Engineer: The binder covers a patch of the tRNA threonylcarbamoyladenosine biosynthesis protein TsaE where loops meet strands and helical segments, mixing hydrophobic and charged side chains.

The target sequence is: MKEKACIFQTRDPEETQKLAQKLARCLHPGDVITLEGDLGAGKTTFAQGLAAGLGIEEPVDSPTFTLIKEYPQGALPLYHMDAYRLDFPAEELGWDEYFYGEGITLVEWPSRIQPMLPRDRIQIEIQLETDSRRRIEIQPPEGETDRICGGVKDRETAHD

The starting design, a 68-residue minibinder, is: SRLREYVEMQKIGEAIWLAAGGKGFTPEEIERLKEQHFQVVKERFPQYTDEEKLRSVEGQEKRMLASQ

Co-folded model of the target and the binder:
């Protein structure tokens, strides 16, 4: 049932942002993206690129203290979540308006709310390699490999 | 939704603590900020139990003091 992941290498933060911008252009209303990586791996850089690809022009940073920040002004609303400091029972909060809504939901530290996450999600892992280089693995949801991985690869090789 | 209300409770707490300076609090100041936070969420979110509201207040305290 798992789709094949696509793997990308980036040399610096600018390339990481451009990769995220390409992904943003493949997204549909209601897509949920989980973002894993150690502290300093480039999660905020990726989030900024994703937001830019959606047409959001304001600065984007992780909402570590407030759980969610909404950016309604782009092509699709972006709901940026950071579950690292969630201190309330997740099952009591009600996630459906985000996870099954019309915007794009980006979730940092998804393991903190694992049981609440939709099964049908885009899973991204960013790993440090050396210096400024990163390995970015994108696991598409079932049946969506062409849209997600194919879409990013087509834009990577095309003259944009 | 309860998630949106939870987020608003966290925003209220963050605003109260930052308006007071954000760090360097005496124990007496900490208790006043916690009480202020609690009274605002009590007034704004009567549908939550006092325990749930206190969880938000104590969580904000932990976050602000951990950033010291």

Analyst: All structures and outcomes here are computed, so they are plausible predictions that no measurement has confirmed.

Engineer: Take L3I with E52V in the binder. Leu3, in helix 1, nestles among target Ile68, Leu93, Gly94, Trp95 and Tyr98. Glu52, in helix 3, touches target Phe88, near the like-charged Glu92. Is this variant predicted to bind more strongly or weakly than the template, our best design so far?

Analyst: Neither; it is predicted to be about on par, so the start remains the template. Ile3 keeps most of those neighbours, Val52 has no lasting contact, and the binder shifts, trading contacts elsewhere. The pair seems tolerated, though their effects could offset each other.

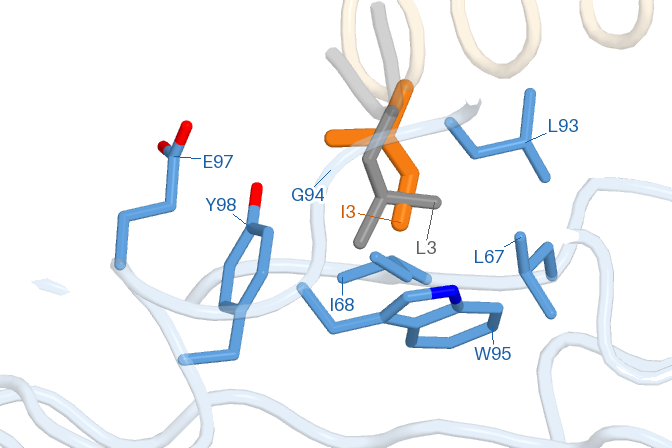
L3I, with the old side chain gray, the new one orange, and target residues including Ile68, Leu93, Trp95 and Tyr98 blue. The close-ups each come from a single predicted structure, whose polar contacts are dashed; the description keeps to bonds found in a majority of the models.

Engineer: Binder Arg2, in helix 1, hydrogen-bonds to the target's Glu92 backbone and touches its Leu93. Verdict on R2E?

Analyst: Detrimental, by prediction. The variant cannot be placed reliably on the target. Putting a negative charge near target Glu92 may cause repulsion.

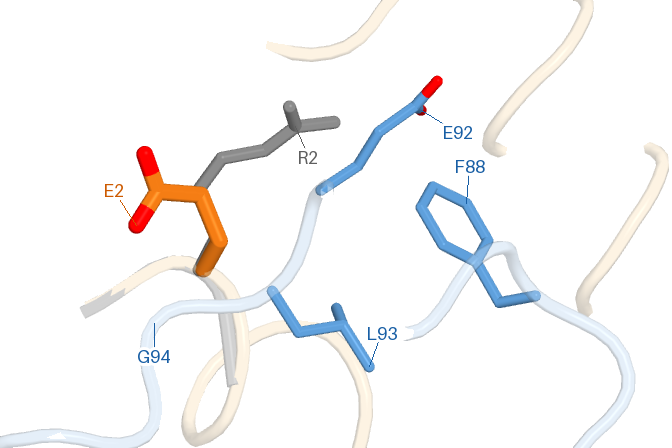
R2E beside target Phe88, Glu92 and Leu93.

Engineer: The binder's N-terminal Ser1 hydrogen-bonds to target Glu97, and Val7 in helix 1 rests against target Leu67 and Ile68. Could S1H with V7Y weaken the interaction?

Analyst: Yes, it is expected to. No dependable binding arrangement emerges. Tyrosine may be too bulky for valine's place, but neither substitution can be blamed separately.

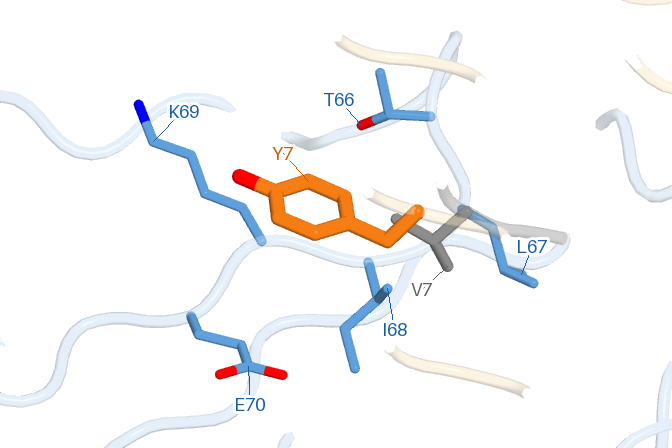
V7Y beside target Thr66, Leu67 and Ile68.

Engineer: Binder Glu58, in helix 3, has no consistent target contact. Does the E58Y variant lose affinity?

Analyst: Yes, predicted affinity is lost, and the binder's placement becomes uncertain. The contacts do not explain why.

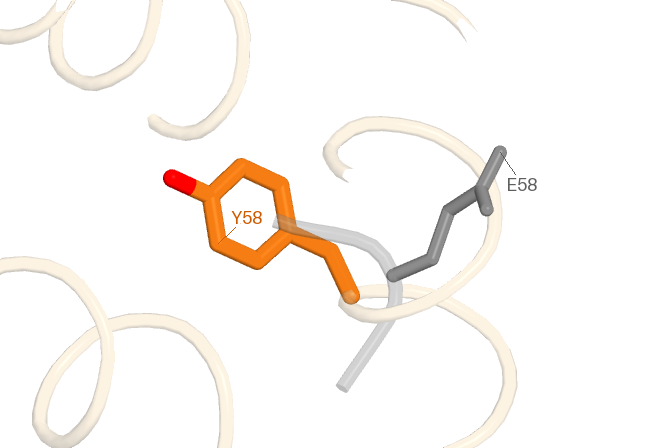
E58Y, overlaid on the template's pose, with no target residue near enough to draw.

Engineer: Binder Leu3 sits in the target's hydrophobic cluster around Trp95, and its backbone hydrogen-bonds to that of target Leu93. Would L3Y count as affinity maturation?

Analyst: No, it sharply erodes predicted affinity, leaving no trustworthy bound model. Since isoleucine seems tolerated, the site probably suits a compact aliphatic side chain better than a large ring with a polar hydroxyl.

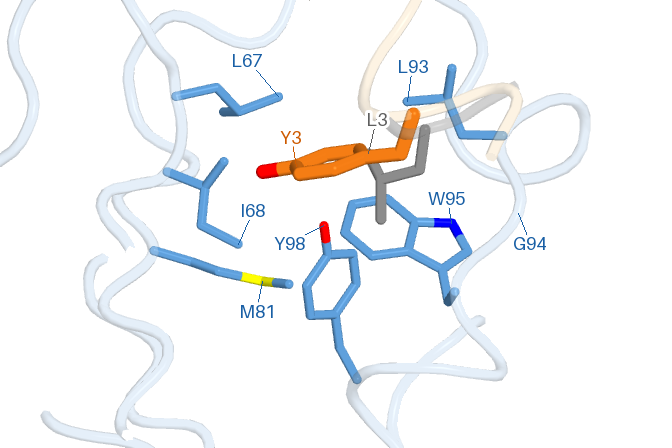
L3Y among target Ile68, Met81, Leu93, Trp95 and Tyr98.

Engineer: In binder helix 3, Lys53 makes no regular target contact, while Arg55 lies against target Phe88 and Pro89. Pick the word for binding with K53L and R55K: stronger or weaker?

Analyst: Neither; it is modelled as about equal, and the template stays. Leu53 remains out of contact and Lys55 only grazes target Pro89. The arginine's packing may matter little, unless Leu53 compensates.

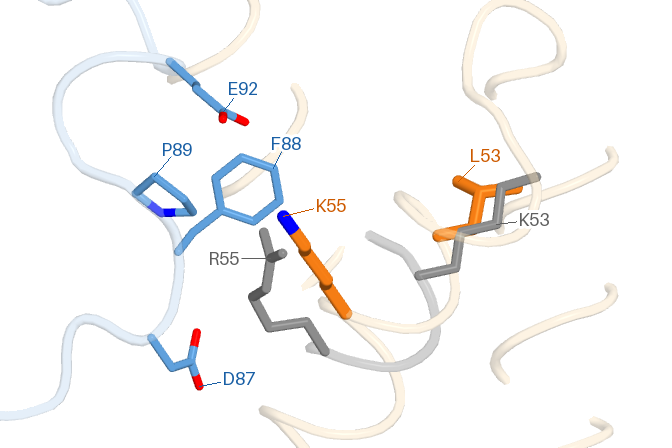
R55K and K53L, with target Asp87, Phe88, Pro89 and Glu92.

Engineer: Binder Gln60, also in helix 3, has no stable partner on the target. Is the Q60M variant a stronger or weaker binder than the template?

Analyst: Stronger, by prediction, and it becomes the template. Met60 reaches target Phe65. Its flexible, nonpolar side chain probably fits against that ring better than a polar amide does.

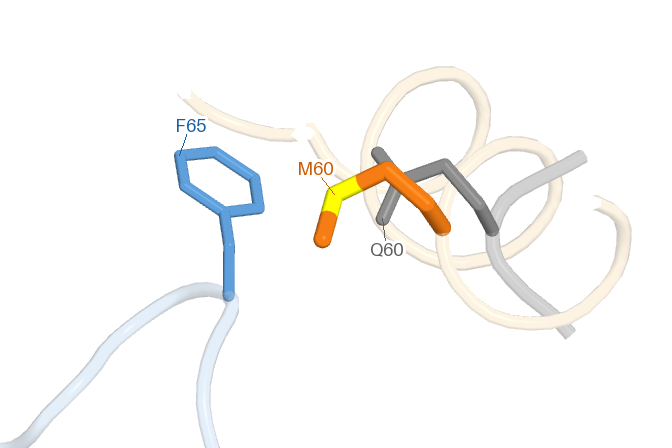
Q60M beside target Phe65.

Engineer: In this template, Gln10 of helix 1 touches target Thr66 and hydrogen-bonds to the backbones of target Leu67 and Arg85. Verdict on Q10N?

Analyst: Detrimental in the model. Asn10 touches target Thr66 and bonds to its backbone, giving up the original bonds. Binder Lys11 gains contact with that threonine, but binder Tyr6 loses its bond to the target's Asp87 backbone. Asparagine, a methylene shorter, probably lacks the reach.

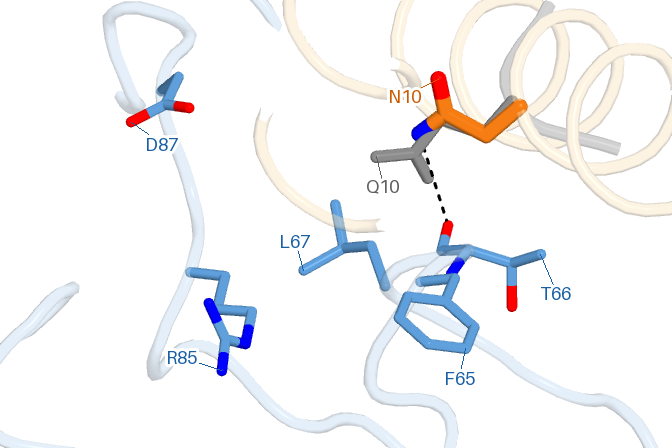
Q10N near target Thr66, Leu67, Arg85 and Asp87.

Engineer: Binder Glu14, in helix 1, leans on target Phe65. Could E14W weaken the interaction?

Analyst: Yes, weakening is predicted. Trp14 touches target Phe65 and Thr66, but binder Tyr6 and Gln10 lose their hydrogen bonds to the target backbone at Asp87 and Leu67. The bulky ring may nudge helix 1 out of position.

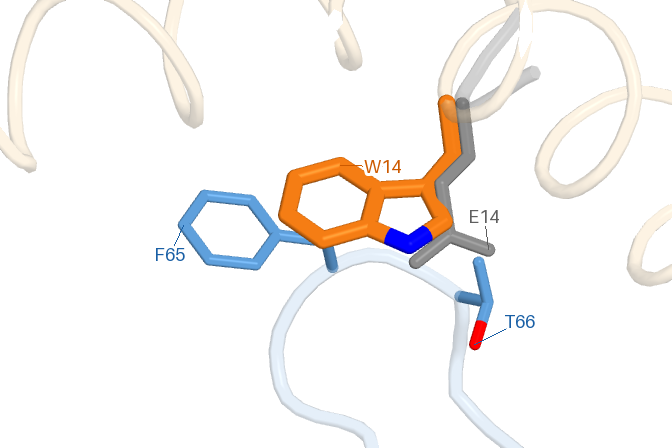
E14W beside target Phe65 and Thr66.

Engineer: Binder Glu52 touches target Phe88, and binder Met60 touches target Phe65. Does the variant with E52D and M60Y lose affinity?

Analyst: Yes, a great deal of predicted affinity is lost, and no reliable placement is found. Shortening the acid or replacing flexible methionine with a rigid ring could each spoil packing, but their effects cannot be separated.

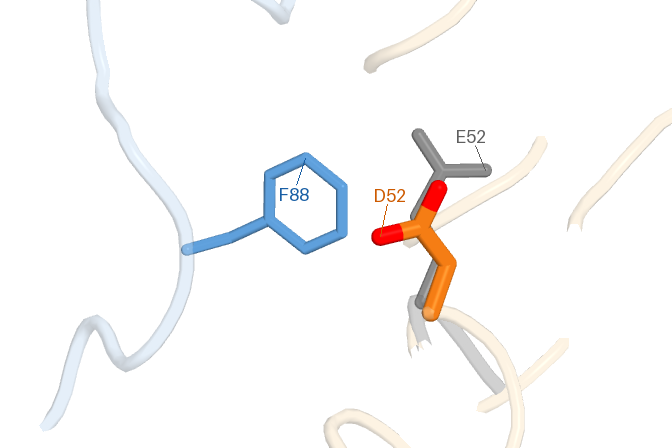
E52D beside target Phe88.

Engineer: Binder Lys11, in helix 1, just brushes target Thr66. Would K11Q be an affinity-maturing substitution?

Analyst: No, computed affinity stays flat, so it is not kept. Gln11 brushes the same threonine, suggesting that another long polar side chain serves without the charge.

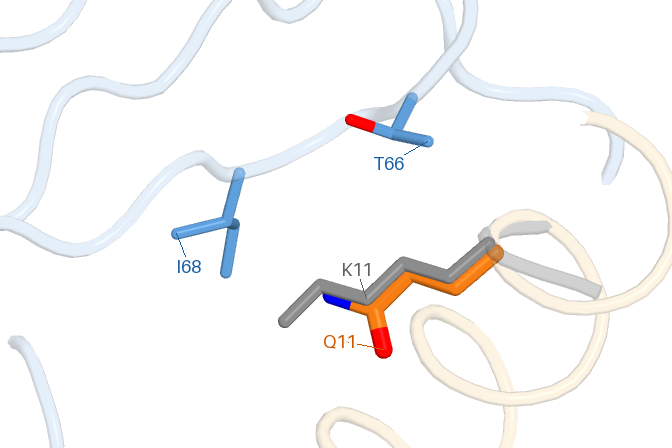
K11Q near target Thr66 and Ile68.

Engineer: Tyr48, in a binder loop, has no persistent target contact. Which word fits Y48W's binding: stronger or weaker?

Analyst: Stronger, as modelled, so Y48W joins Q60M in the template. Trp48 lies against target Phe88, and binder Arg63 gains a hydrogen bond to the target's Thr64 backbone. The larger indole plausibly spans a gap that tyrosine leaves open.

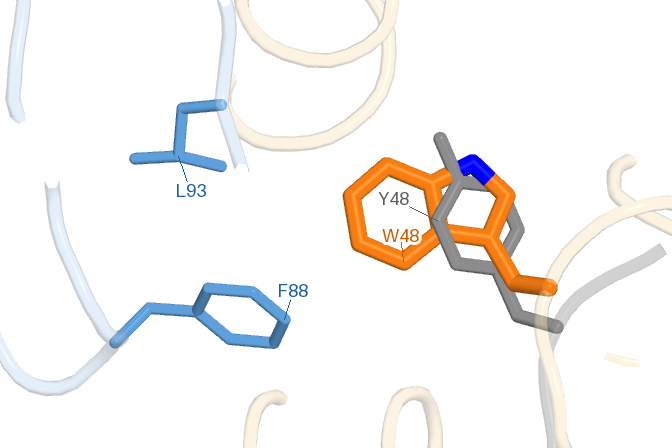
Y48W near target Phe88 and Leu93.

Engineer: Binder Lys11 still only skims target Thr66. Is the K11L variant stronger or weaker than the new template?

Analyst: Weaker, in the prediction. Leu11 settles against target Thr66, but binder Arg63 loses its bond to the target's Thr64 backbone. The added packing may come at the cost of alignment nearby.

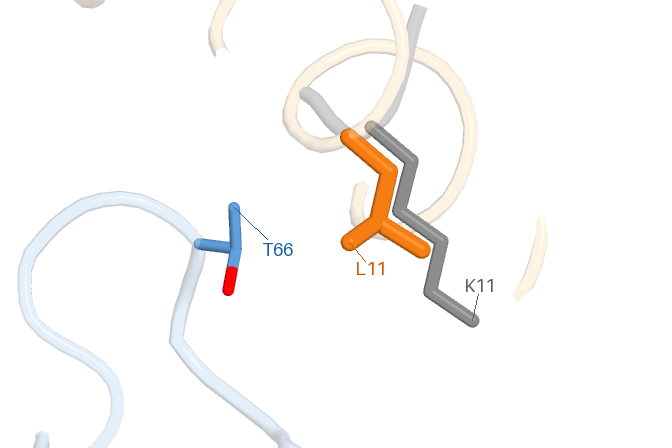
K11L beside target Thr66.

Engineer: E14D shortens binder Glu14, which rests on target Phe65, and keeps its charge. Verdict?

Analyst: Predicted to be detrimental. Asp14 still touches the ring, binder Arg63 moves a backbone bond from target Thr64 to Phe65, and binder Gln10 gains one to target Arg85. These contacts don't clearly explain the loss, though with tryptophan also worse, glutamate's size seems to fit.

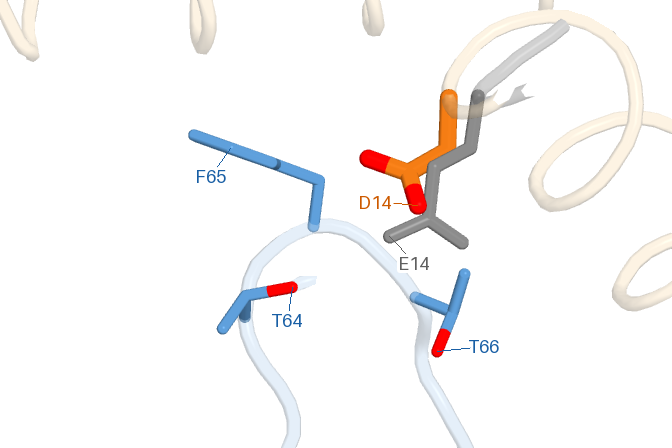
E14D near target Thr64, Phe65 and Thr66.

Engineer: Binder Arg2 contacts target Glu92 and Leu93. Binder Arg63, in helix 3, hydrogen-bonds to the target backbone at Thr64 and Arg85 and lies against its Phe65 and Arg85. Could R2W with R63I weaken the interaction?

Analyst: Yes, it is expected to weaken it greatly. No convincing bound arrangement results. These hydrophobic replacements probably cannot reproduce arginine's long-reaching hydrogen bonds, though each one's share is unknown.

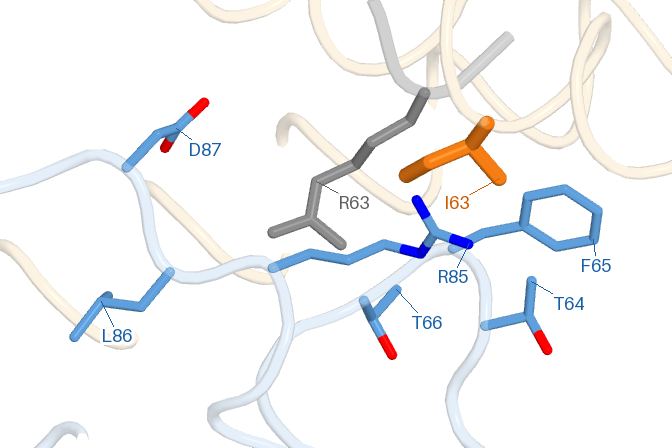
R63I near target Thr64, Phe65, Arg85 and Asp87.

Engineer: Consider R2E on the current template, where Arg2 still bonds to the target's Glu92 backbone and touches its Leu93. Does this variant lose affinity?

Analyst: Yes, predicted affinity falls here too. Glu2 keeps touching target Leu93 but loses the hydrogen bond. Binder Arg63 loses its bonds to the target backbone, although binder Gln10 and Trp48 gain contacts. Glutamate cannot donate a bond to a backbone carbonyl, which may explain both R2E results.

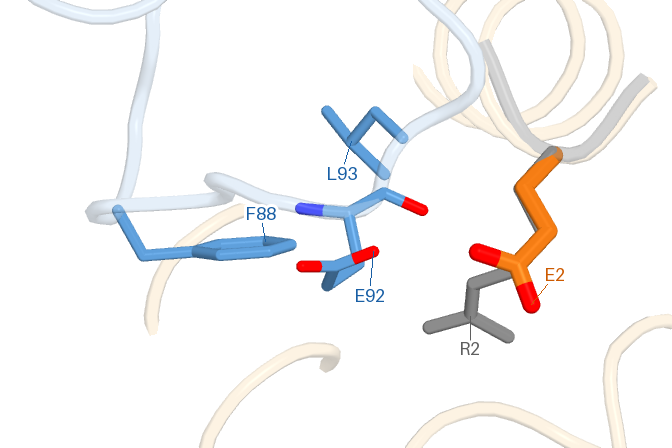
R2E near target Phe88, Glu92 and Leu93.

Engineer: Binder Glu52 still sits against target Phe88, close to the negative charge of target Glu92. Would E52F mature affinity?

Analyst: No, it severely erodes computed affinity. Phe52 touches target Phe88 and Leu93, but binder Trp48 loses target Phe88, and binder Tyr6 loses target Leu86. The new ring probably competes with Trp48 for space, outweighing any relief of charge repulsion.

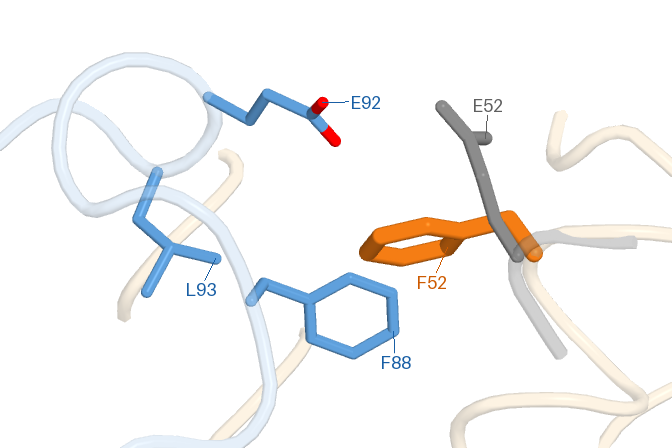
E52F beside target Phe88, Glu92 and Leu93.

Engineer: In binder helix 3, Ser56 has no sustained target contact and Ser67 touches target Phe65. Pick the word for S56V with S67A: stronger or weaker?

Analyst: Stronger, by prediction, and both enter the template. Val56 meets target Phe88, while Ala67 keeps the contact with target Phe65. Small nonpolar groups probably suit these rings better than hydroxyls, but neither substitution can be credited alone.

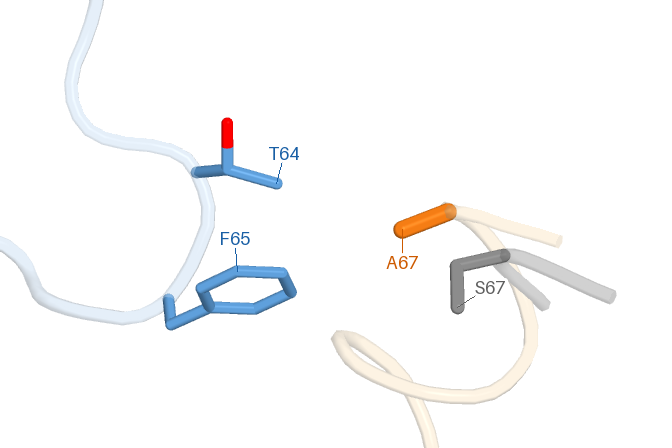
S67A beside target Thr64 and Phe65.

Engineer: Which variant ranks best overall?

Analyst: The one carrying Y48W, S56V, Q60M and S67A. It is predicted to bind far better than the start, with a confidently modelled interface.

Its sequence is: SRLREYVEMQKIGEAIWLAAGGKGFTPEEIERLKEQHFQVVKERFPQWTDEEKLRVVEGMEKRMLAAQ

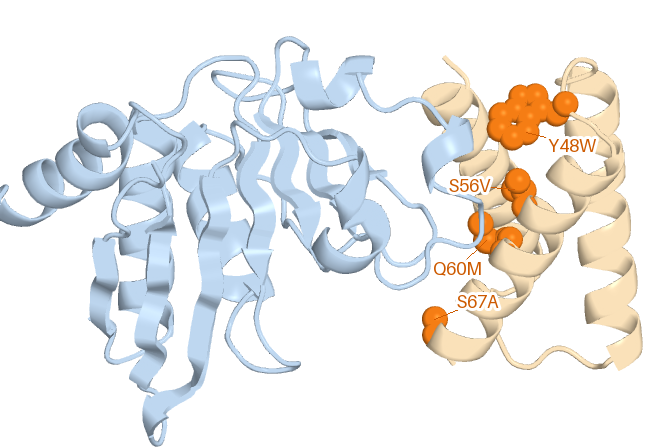
The whole final complex, with the target pale blue, the binder pale orange, and the Y48W, S56V, Q60M and S67A side chains as orange spheres.

Engineer: What does this target want from a binder?

Analyst: The predictions favor nonpolar cover for its loop phenylalanines: binder Met60 and Ala67 join Met64 on target Phe65, and binder Trp48 and Val56 lie on target Phe88.

On binder helix 1, they favor an aliphatic residue like Leu3 in the hydrophobic cluster, long hydrogen-bonding side chains at Arg2 and Gln10 to reach the target backbone, and glutamate at position 14. Binder Arg63 also reaches that backbone and Val7 touches target Ile68, though neither is varied alone. Binder Arg4 forms salt bridges with target Glu70 and Glu97, and Tyr6 lies against target leucines and Phe88; their importance is inferred from contacts only.

The predictions disfavor an acid at binder position 2, shorter side chains at 10 and 14, leucine at 11, and the aromatic replacements at 3, 14, 52 and 58. Added hydrophobic packing appears to help where it fills an open space and leaves neighbouring contacts intact.